Designing a minibinder against a Streptomyces phosphotransferase

This site on a Streptomyces phosphotransferase enzyme family protein poses a mixed chemical problem. A helix presents small nonpolar side chains beside polar and charged ones, while a nearby strand offers backbone groups for hydrogen bonding. A binder must cover the nonpolar surface without leaving buried polar groups unpartnered.

Target sequence: MTSPAPWPAKPQYASAVRRPTEVFSDPRLSGCEILFGATGMPLASTGRNAIVFAARTRQDERVAIRCMSREPASGGERYRALTAHRHAQPVDHGTPLVEAEWIEQGIRLSGRWWPLVLMPWIEGKLLDEAVSDLCGDRTALHHLIGNWRVVMGQLASSRICHGDLQHGNIIVGDDLRLVLVDLDAVWVPFAAQLTPGEFGHRNYQHPHRDISHWGPGADAFPALVILLSLRAVAADPSLWEARPDGEHLLFSRDDLLAPGRTKIWKSLARSPDTAVRGLAERLAGFCAGPPQAVPPLEDVLRACAAGGPPHPTYATS

Starting binder, 65 residues: DTTHELIKTRHVRNAKGEPIRLELFFMTDDDGNEFYLVSAENKRGIAYFPNYPLSDPRPARLLGL

Folding the sequences together gives this model.
Amino acid sequence: MTSPAPWPAKPQYASAVRRPTEVFSDPRLSGCEILFGATGMPLASTGRNAIVFAARTRQDERVAIRCMSREPASGGERYRALTAHRHAQPVDHGTPLVEAEWIEQGIRLSGRWWPLVLMPWIEGKLLDEAVSDLCGDRTALHHLIGNWRVVMGQLASSRICHGDLQHGNIIVGDDLRLVLVDLDAVWVPFAAQLTPGEFGHRNYQHPHRDISHWGPGADAFPALVILLSLRAVAADPSLWEARPDGEHLLFSRDDLLAPGRTKIWKSLARSPDTAVRGLAERLAGFCAGPPQAVPPLEDVLRACAAGGPPHPTYATS
Amino acid sequence: DTTHELIKTRHVRNAKGEPIRLELFFMTDDDGNEFYLVSAENKRGIAYFPNYPLSDPRPARLLGL
């Protein structure tokens, strides 16, 4: 008996997509043109678990084709559960999640069919690129912060958690509207039993989290990390100019593991923005405590605006 | 079956000074055809060059071989 074939590597997908009539099952894709960058190369984005190709359909629509290079935990079931949950929602509750379709027998290579995710192409920049462009524009950054609060409110009211909030999963349009991509870790009540295989981006997750913390509160900590980073940059653009190259906004995992004690924490404690100082103090407290004690973003913001000290919900030492 | 083998990695910069990681792969497709594939990756994404016949000198030249 031979071992199961490994999931295809990104170079194998890149070669396969050059012959779309041969490899795709879906007629929308078998007739498509894969969009290549300079020198005839496919324009793609990549991450640890997938590669995403840009394509143009025969109907002149731009789409994104996500091909997984590692087996996703409950991938097809999660996408179906999300679809069912969204259909069960009251009409006109907007959600910032990209419209994504799981195609079980999506792409053929190495003698078998592999699933893929089909999405509309979302125009815009990843959140870190958007912050680089907006750095020094306080008004635009506060508009972006407002949109971030709206997005988090929409998810909460719809009983959806993204599960992997981080700069690389957030697309910022020219009008500063936000779209969330990479739905592989999404939580909805109907999918509560479909635990993802991974916890989300290490620079955005609570330092003491584990897989048991995936659930309806999973977005609370990373949402605060993102909001505080944006507001801190709005108050002091030099924080963005000085940040190390890395896969984070203002906080790395090392910063989250050493709350109150690293250079960024000390800088935020001296921010000219009273809200930045207050939110930084609260975030440091949450890092030191248990993951379950982190309240929803709007509760944190309300408590900070009231000016009271954080109520102890756990022992700190 | 398709296969791939990483042959060489090279770090270069584009005309704007941005870092790019180039990789050269030896590839076999499902029909048994062999070819070279080159990738170019920056912080925003990755692009793949066209498939090159093994006789084509461009992949080696791109990787400084």

Every structure here, and every gain, loss or tie in binding, is a computed estimate and not a measurement. Each round mutates the best design so far, called the parent sequence.

1. The binder changes D to K at position 1, F to S at 35, I to E at 46 and F to L at 49. D1 grazes target S110, F35 rests on target S15, I46 lies along target A44 and T46, and F49 contacts target M41 and R18. The variant is predicted to bind worse and is dropped. It cannot be placed reliably on the target. Losing nonpolar surface at 35 and 46 may contribute, but no mutation is isolated.

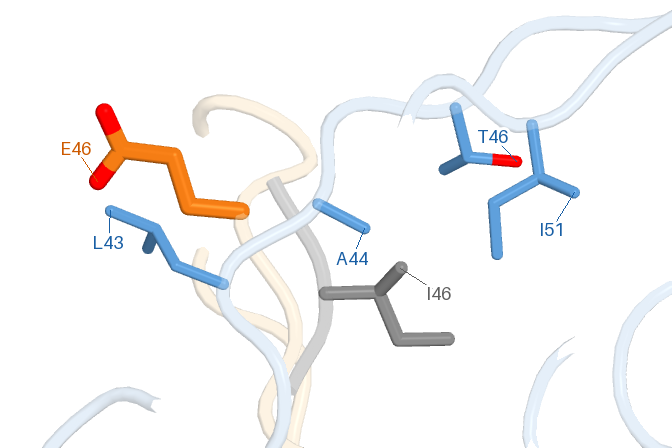
I to E at binder position 46, laid onto the parent's pose near target L43, A44, T46 and I51, with the old side chain gray, the new one orange and target residues blue. Only one of the repeated predictions is pictured each time, with dashes for its possible hydrogen bonds; only those that persist from model to model count as bonds in the text.

2. The mutations are E to T at position 41, R to Y at 44, Y to F at 48 and F to L at 49. E41 brushes target T46, R44 leans on target E129, Y48 covers target P11, A14 and I51, and F49 touches target M41. Predicted binding is essentially unchanged, so the parent stays. F48 keeps A14 and I51 but trades P11 for target F36. Y44 still meets E129, T41 and L49 lose their T46 and M41 contacts, and binder N51 gains a hydrogen bond to target R18. Gains and losses may cancel.

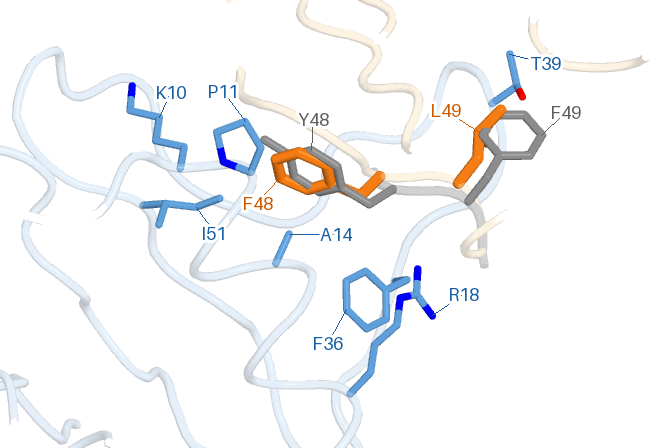
Y to F at binder position 48 and F to L at 49, with target P11, A14, R18, F36 and I51.

3. P becomes L at position 50, in the binder's fourth strand, where proline only skims target R18. This is predicted to boost binding and is carried forward. L50 settles against target M41. Binder I46 loses its hold on target A44 and T46, while binder G45 pairs with the T46 backbone, E41 hydrogen-bonds to T46, and R44 forms a salt bridge with target E129. Leucine supplies a backbone NH and a longer nonpolar side chain, which probably lets the strand realign.

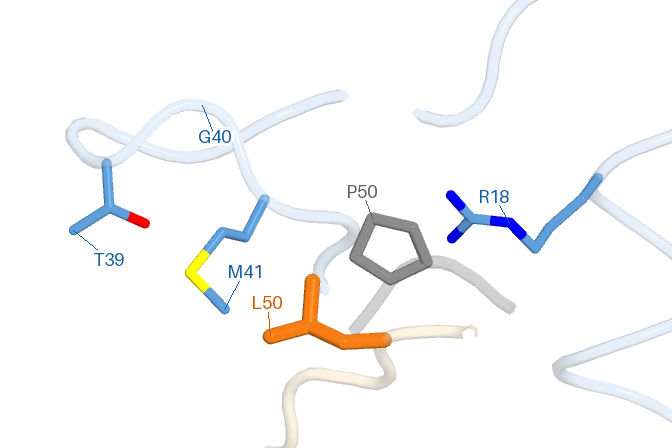
P to L at binder position 50, with target R18, T39, G40 and M41.

4. This round changes D to M at position 30, D to N at 31 and G to L at 45. D30 hydrogen-bonds to the backbone of target S110, D31 lies between target R19 and the like-charged E22, and G45 pairs with target T46. The variant is predicted to bind far worse and is discarded. No dependable pose emerges. Leucine may crowd the strand pairing, although the loss of both aspartates could matter as much.

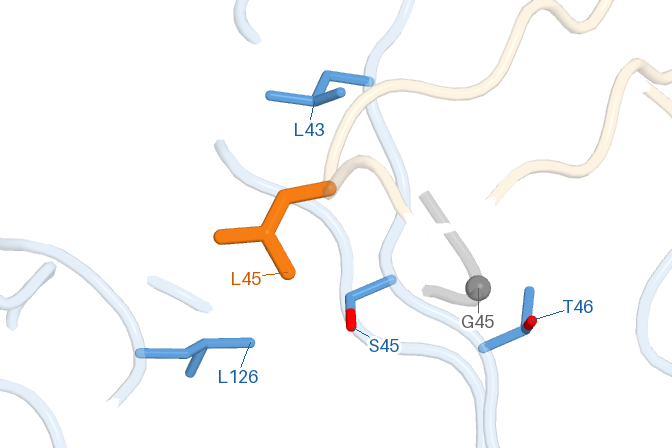
G to L at binder position 45, laid onto the parent's pose near target L43, S45, T46 and L126.

5. F becomes K at position 25, where the ring sits on target P11 from the binder's second strand. The mutation is predicted to diminish binding sharply, and the parent stays. The complex can no longer be modelled with confidence. Aromatic faces suit proline rings, and a flexible, charged lysine is probably a poor substitute.

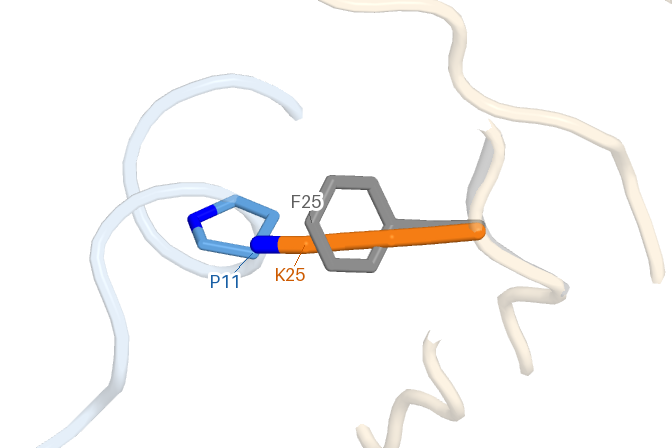
F to K at binder position 25, laid onto the parent's pose beside target P11.

6. The binder changes D to E at position 1, F to Y at 49, N to E at 51 and R to E at 61. D1 touches target S110, F49 now covers target A14, A44 and I51, N51 grazes target S15 and R18, and R61 has no lasting target contact. The variant is predicted to bind better and becomes the parent. Y49 preserves the ring's contacts, E1 loosens from S110, and E61 stays clear. E51 hydrogen-bonds to S15 and lies against R18. An acid beside that arginine is a plausible source of the gain, though it is not tested alone.

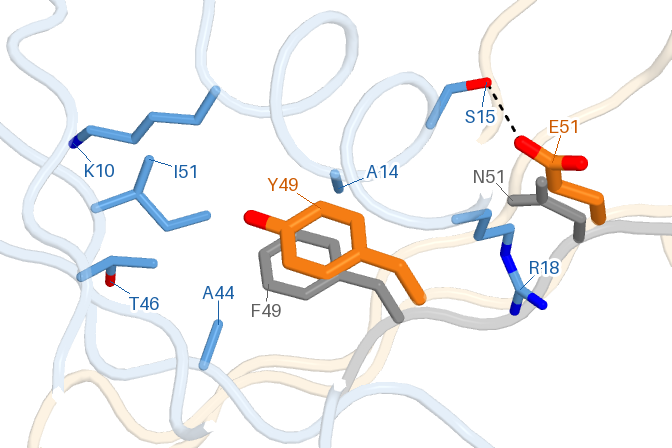
F to Y at binder position 49 and N to E at 51, with target A14, S15, R18, A44 and I51.

7. The mutations are T to S at position 2, Y to F at 36 and L to M at 37. T2 hydrogen-bonds to target Q12 and S110, Y36 has no persistent target contact, and L37 just reaches target P11 and S15. Together they are predicted to boost binding, and all are kept. S2 gives up the side-chain bond to S110, and F36 remains off the interface. M37 spreads across target P11, A14 and S15, while binder Y49 reaches P11 and M27 reaches Q12. Flexible methionine may fit the helix surface better, but the credit cannot be divided.

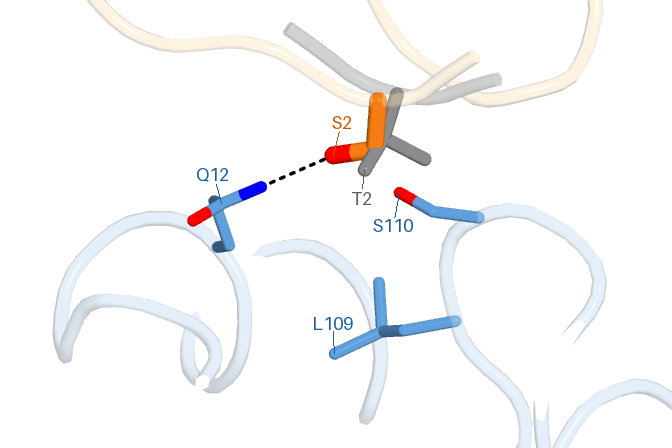
T to S at binder position 2, with target Q12, L109 and S110.

8. This round changes F to Q at position 25, E to N at 41, I to M at 46 and E to F at 51. F25 covers target P11, E41 hydrogen-bonds to target T46, I46 touches target S45, and E51 bonds to target S15 and forms a salt bridge with R18. Binding is predicted to be much worse, so none is retained. Q25 still meets P11 and M46 adds target L43, but N41 loses T46. F51 contacts target S15, R18 and P42 without the polar bonds. Added packing apparently cannot repay the lost bonds and the missing ring at 25.

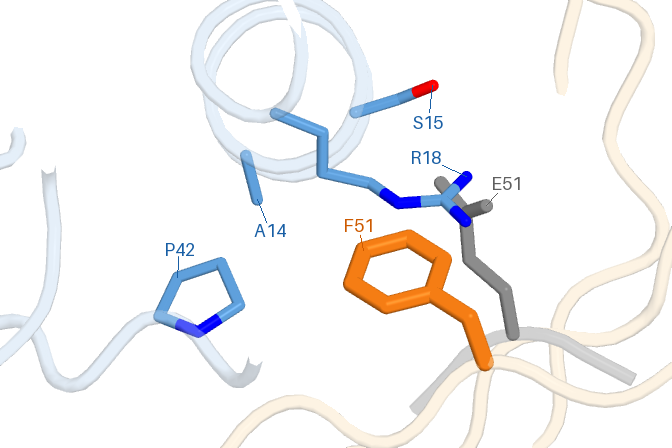
E to F at binder position 51, with target A14, S15, R18 and P42.

9. H becomes Y at position 4, in the binder's first strand, where histidine lies against target A9, P11 and Q12 and hydrogen-bonds to Q12. The variant is predicted to bind better and is the new parent. Y4 touches the same residues without that hydrogen bond. The larger ring probably covers this patch more fully.

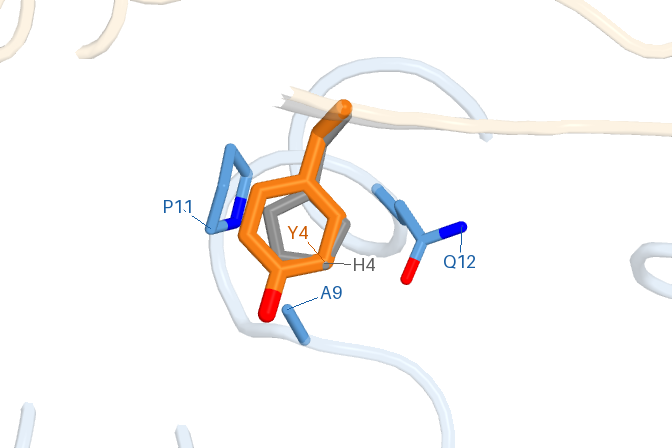
H to Y at binder position 4, with target A9, P11 and Q12.

10. F becomes W at position 25, replacing the ring on target P11. This is predicted to diminish binding, and phenylalanine stays. W25 still contacts P11, but binder Y4 no longer does. Together with the lysine result, this suggests a need for a nonpolar ring small enough to leave room for its neighbors.

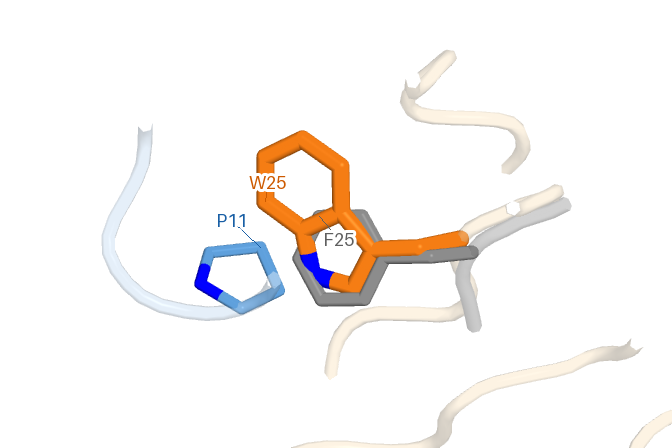
F to W at binder position 25, beside target P11.

11. R becomes K at position 13, a first-strand residue with no stable target contact. Predicted binding holds about level, and the parent is kept. K13 also stays off the target, while binder I46 picks up target S45. Conserving a charge away from the interface would be expected to matter little.

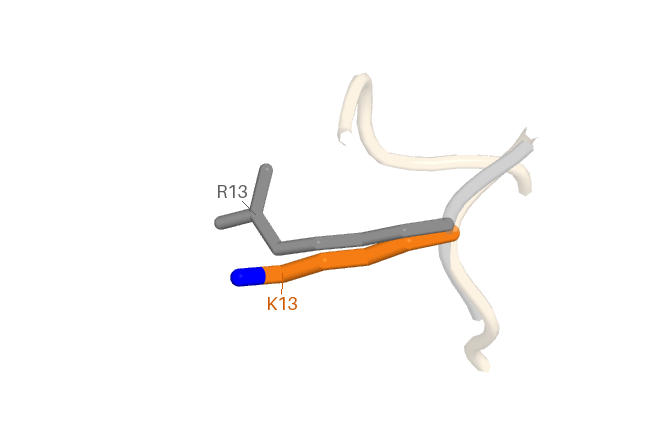
R to K at binder position 13, with no target residue close enough to draw.

12. The binder changes F to Y at position 26, Y to G at 49, L to P at 50 and S to T at 55. Y49 covers target P11, A14, A44 and I51, L50 rests on target M41, and the other two make no regular target contact. The variant is predicted to bind worse and is set aside. G49 keeps only the backbone bond to target R18, and P50 loses M41. The pose shifts, bringing binder Y48 onto P11 and A14 while M37 leaves A14 and S15. The neighboring tyrosine seems to compensate only partly for the missing ring.

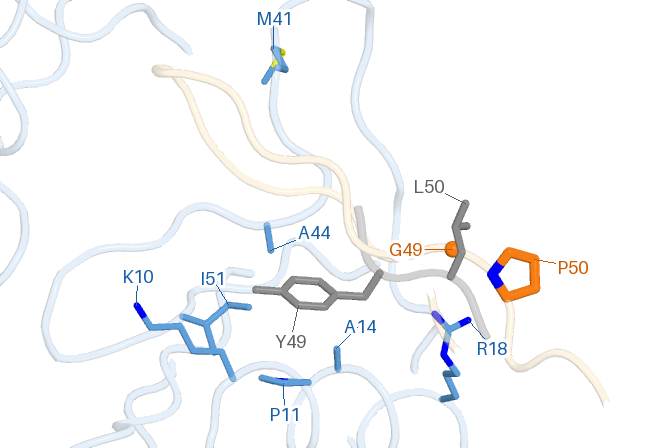
Y to G at binder position 49 and L to P at 50, with target P11, A14, R18, M41, A44 and I51.

13. M becomes Y at position 37, where the third strand faces target P11, A14 and S15. The mutation is predicted to diminish binding greatly and is rejected. Y37 retains A14 and S15, but both it and binder Y4 miss P11. Binder Y49 and E51 lose hydrogen bonds to target R18 and S15, respectively. The rigid ring is probably too bulky for a space that accepts leucine or methionine.

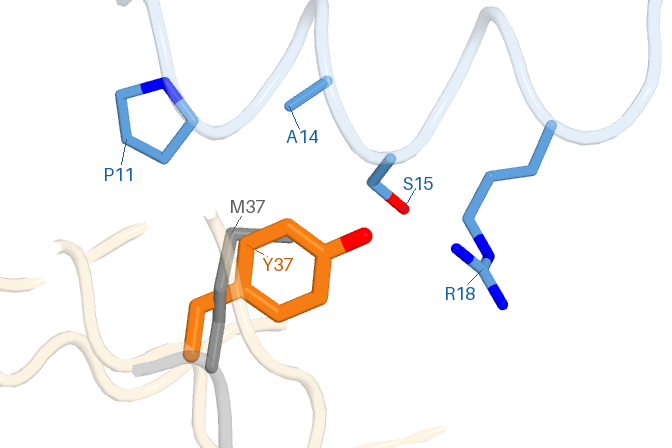
M to Y at binder position 37, with target P11, A14, S15 and R18.

14. Y becomes Q at position 48, where the ring now leans on target G37 and L43. The variant is predicted to bind about as well, and the parent stands. Q48 only brushes target G37, T39, P42 and L43, while binder I46 gains target S45. In this pose, the ring's contact with the loop appears to add little.

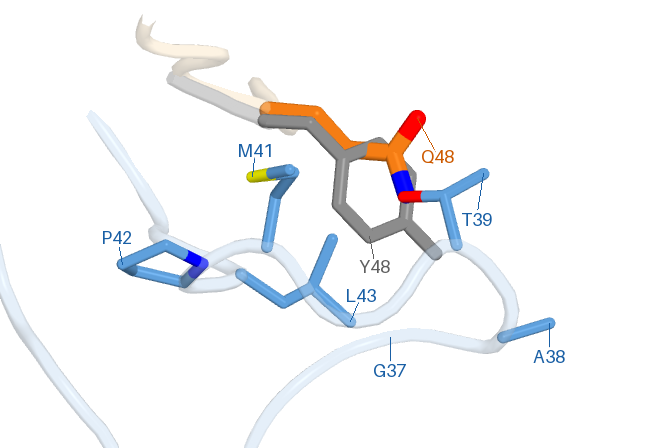
Y to Q at binder position 48, with target G37, T39, P42 and L43.

15. The mutations are T to H at position 3, I to P at 46, Y to V at 48 and E to Q at 51. T3 skims target Q12, I46 skims target L43, A44 and S45, Y48 meets target G37 and L43, and E51 engages target S15 and R18. The variant is predicted to bind far worse and is dropped. H3 and P46 make only light contact, and V48 moves to target M41. Q51 keeps the S15 bond but loses the R18 salt bridge, and binder Y4 slips off target P11. The lost charge, or a proline within the pairing strand, could be responsible.

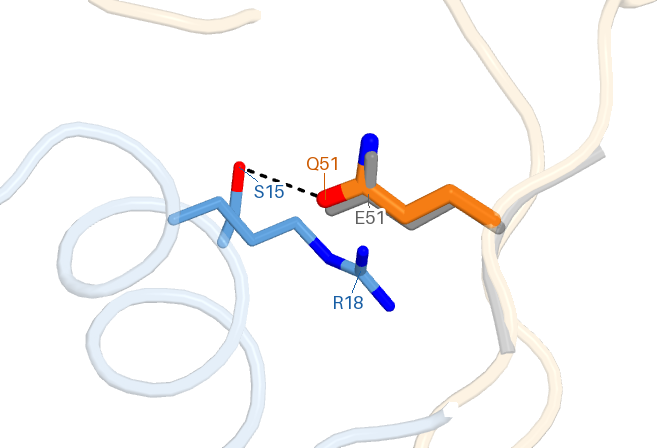
E to Q at binder position 51, with target S15 and R18.

The best design is the round 9 sequence, which carries the mutations of rounds 3, 6, 7 and 9. It is predicted to bind far better than the starting binder, with a confidently modelled interface.

Final sequence: ESTYELIKTRHVRNAKGEPIRLELFFMTDDDGNEFFMVSAENKRGIAYYLEYPLSDPRPAELLGL

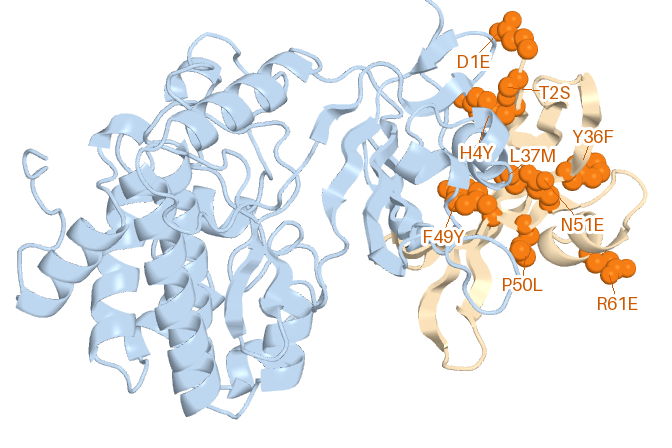
The final complex, with the target pale blue, the binder pale orange and side chains that differ from the start as orange spheres.

The predictions favor a closely fitted nonpolar cluster around target P11 and A14: tyrosine at binder position 4, phenylalanine at 25, methionine at 37 and an aromatic ring at 49. They also favor leucine at 50 against target M41, with binder G45 and A47 pairing with the backbone of target T46 and A44. Polar contacts surround this core, with binder S2 bonding to target Q12 and S110, D30 to S110, E41 to T46, and R44 to D128 and E129. An acid at 51 appears to suit target S15 and R18, although that evidence comes only from combined mutations. Positions 13 and 48 tolerate the substitutions tried alone. The predictions argue against lysine or tryptophan at 25, tyrosine at 37 and proline at 50 and, less certainly, against bulk at 45, proline at 46 or loss of the charge at 51.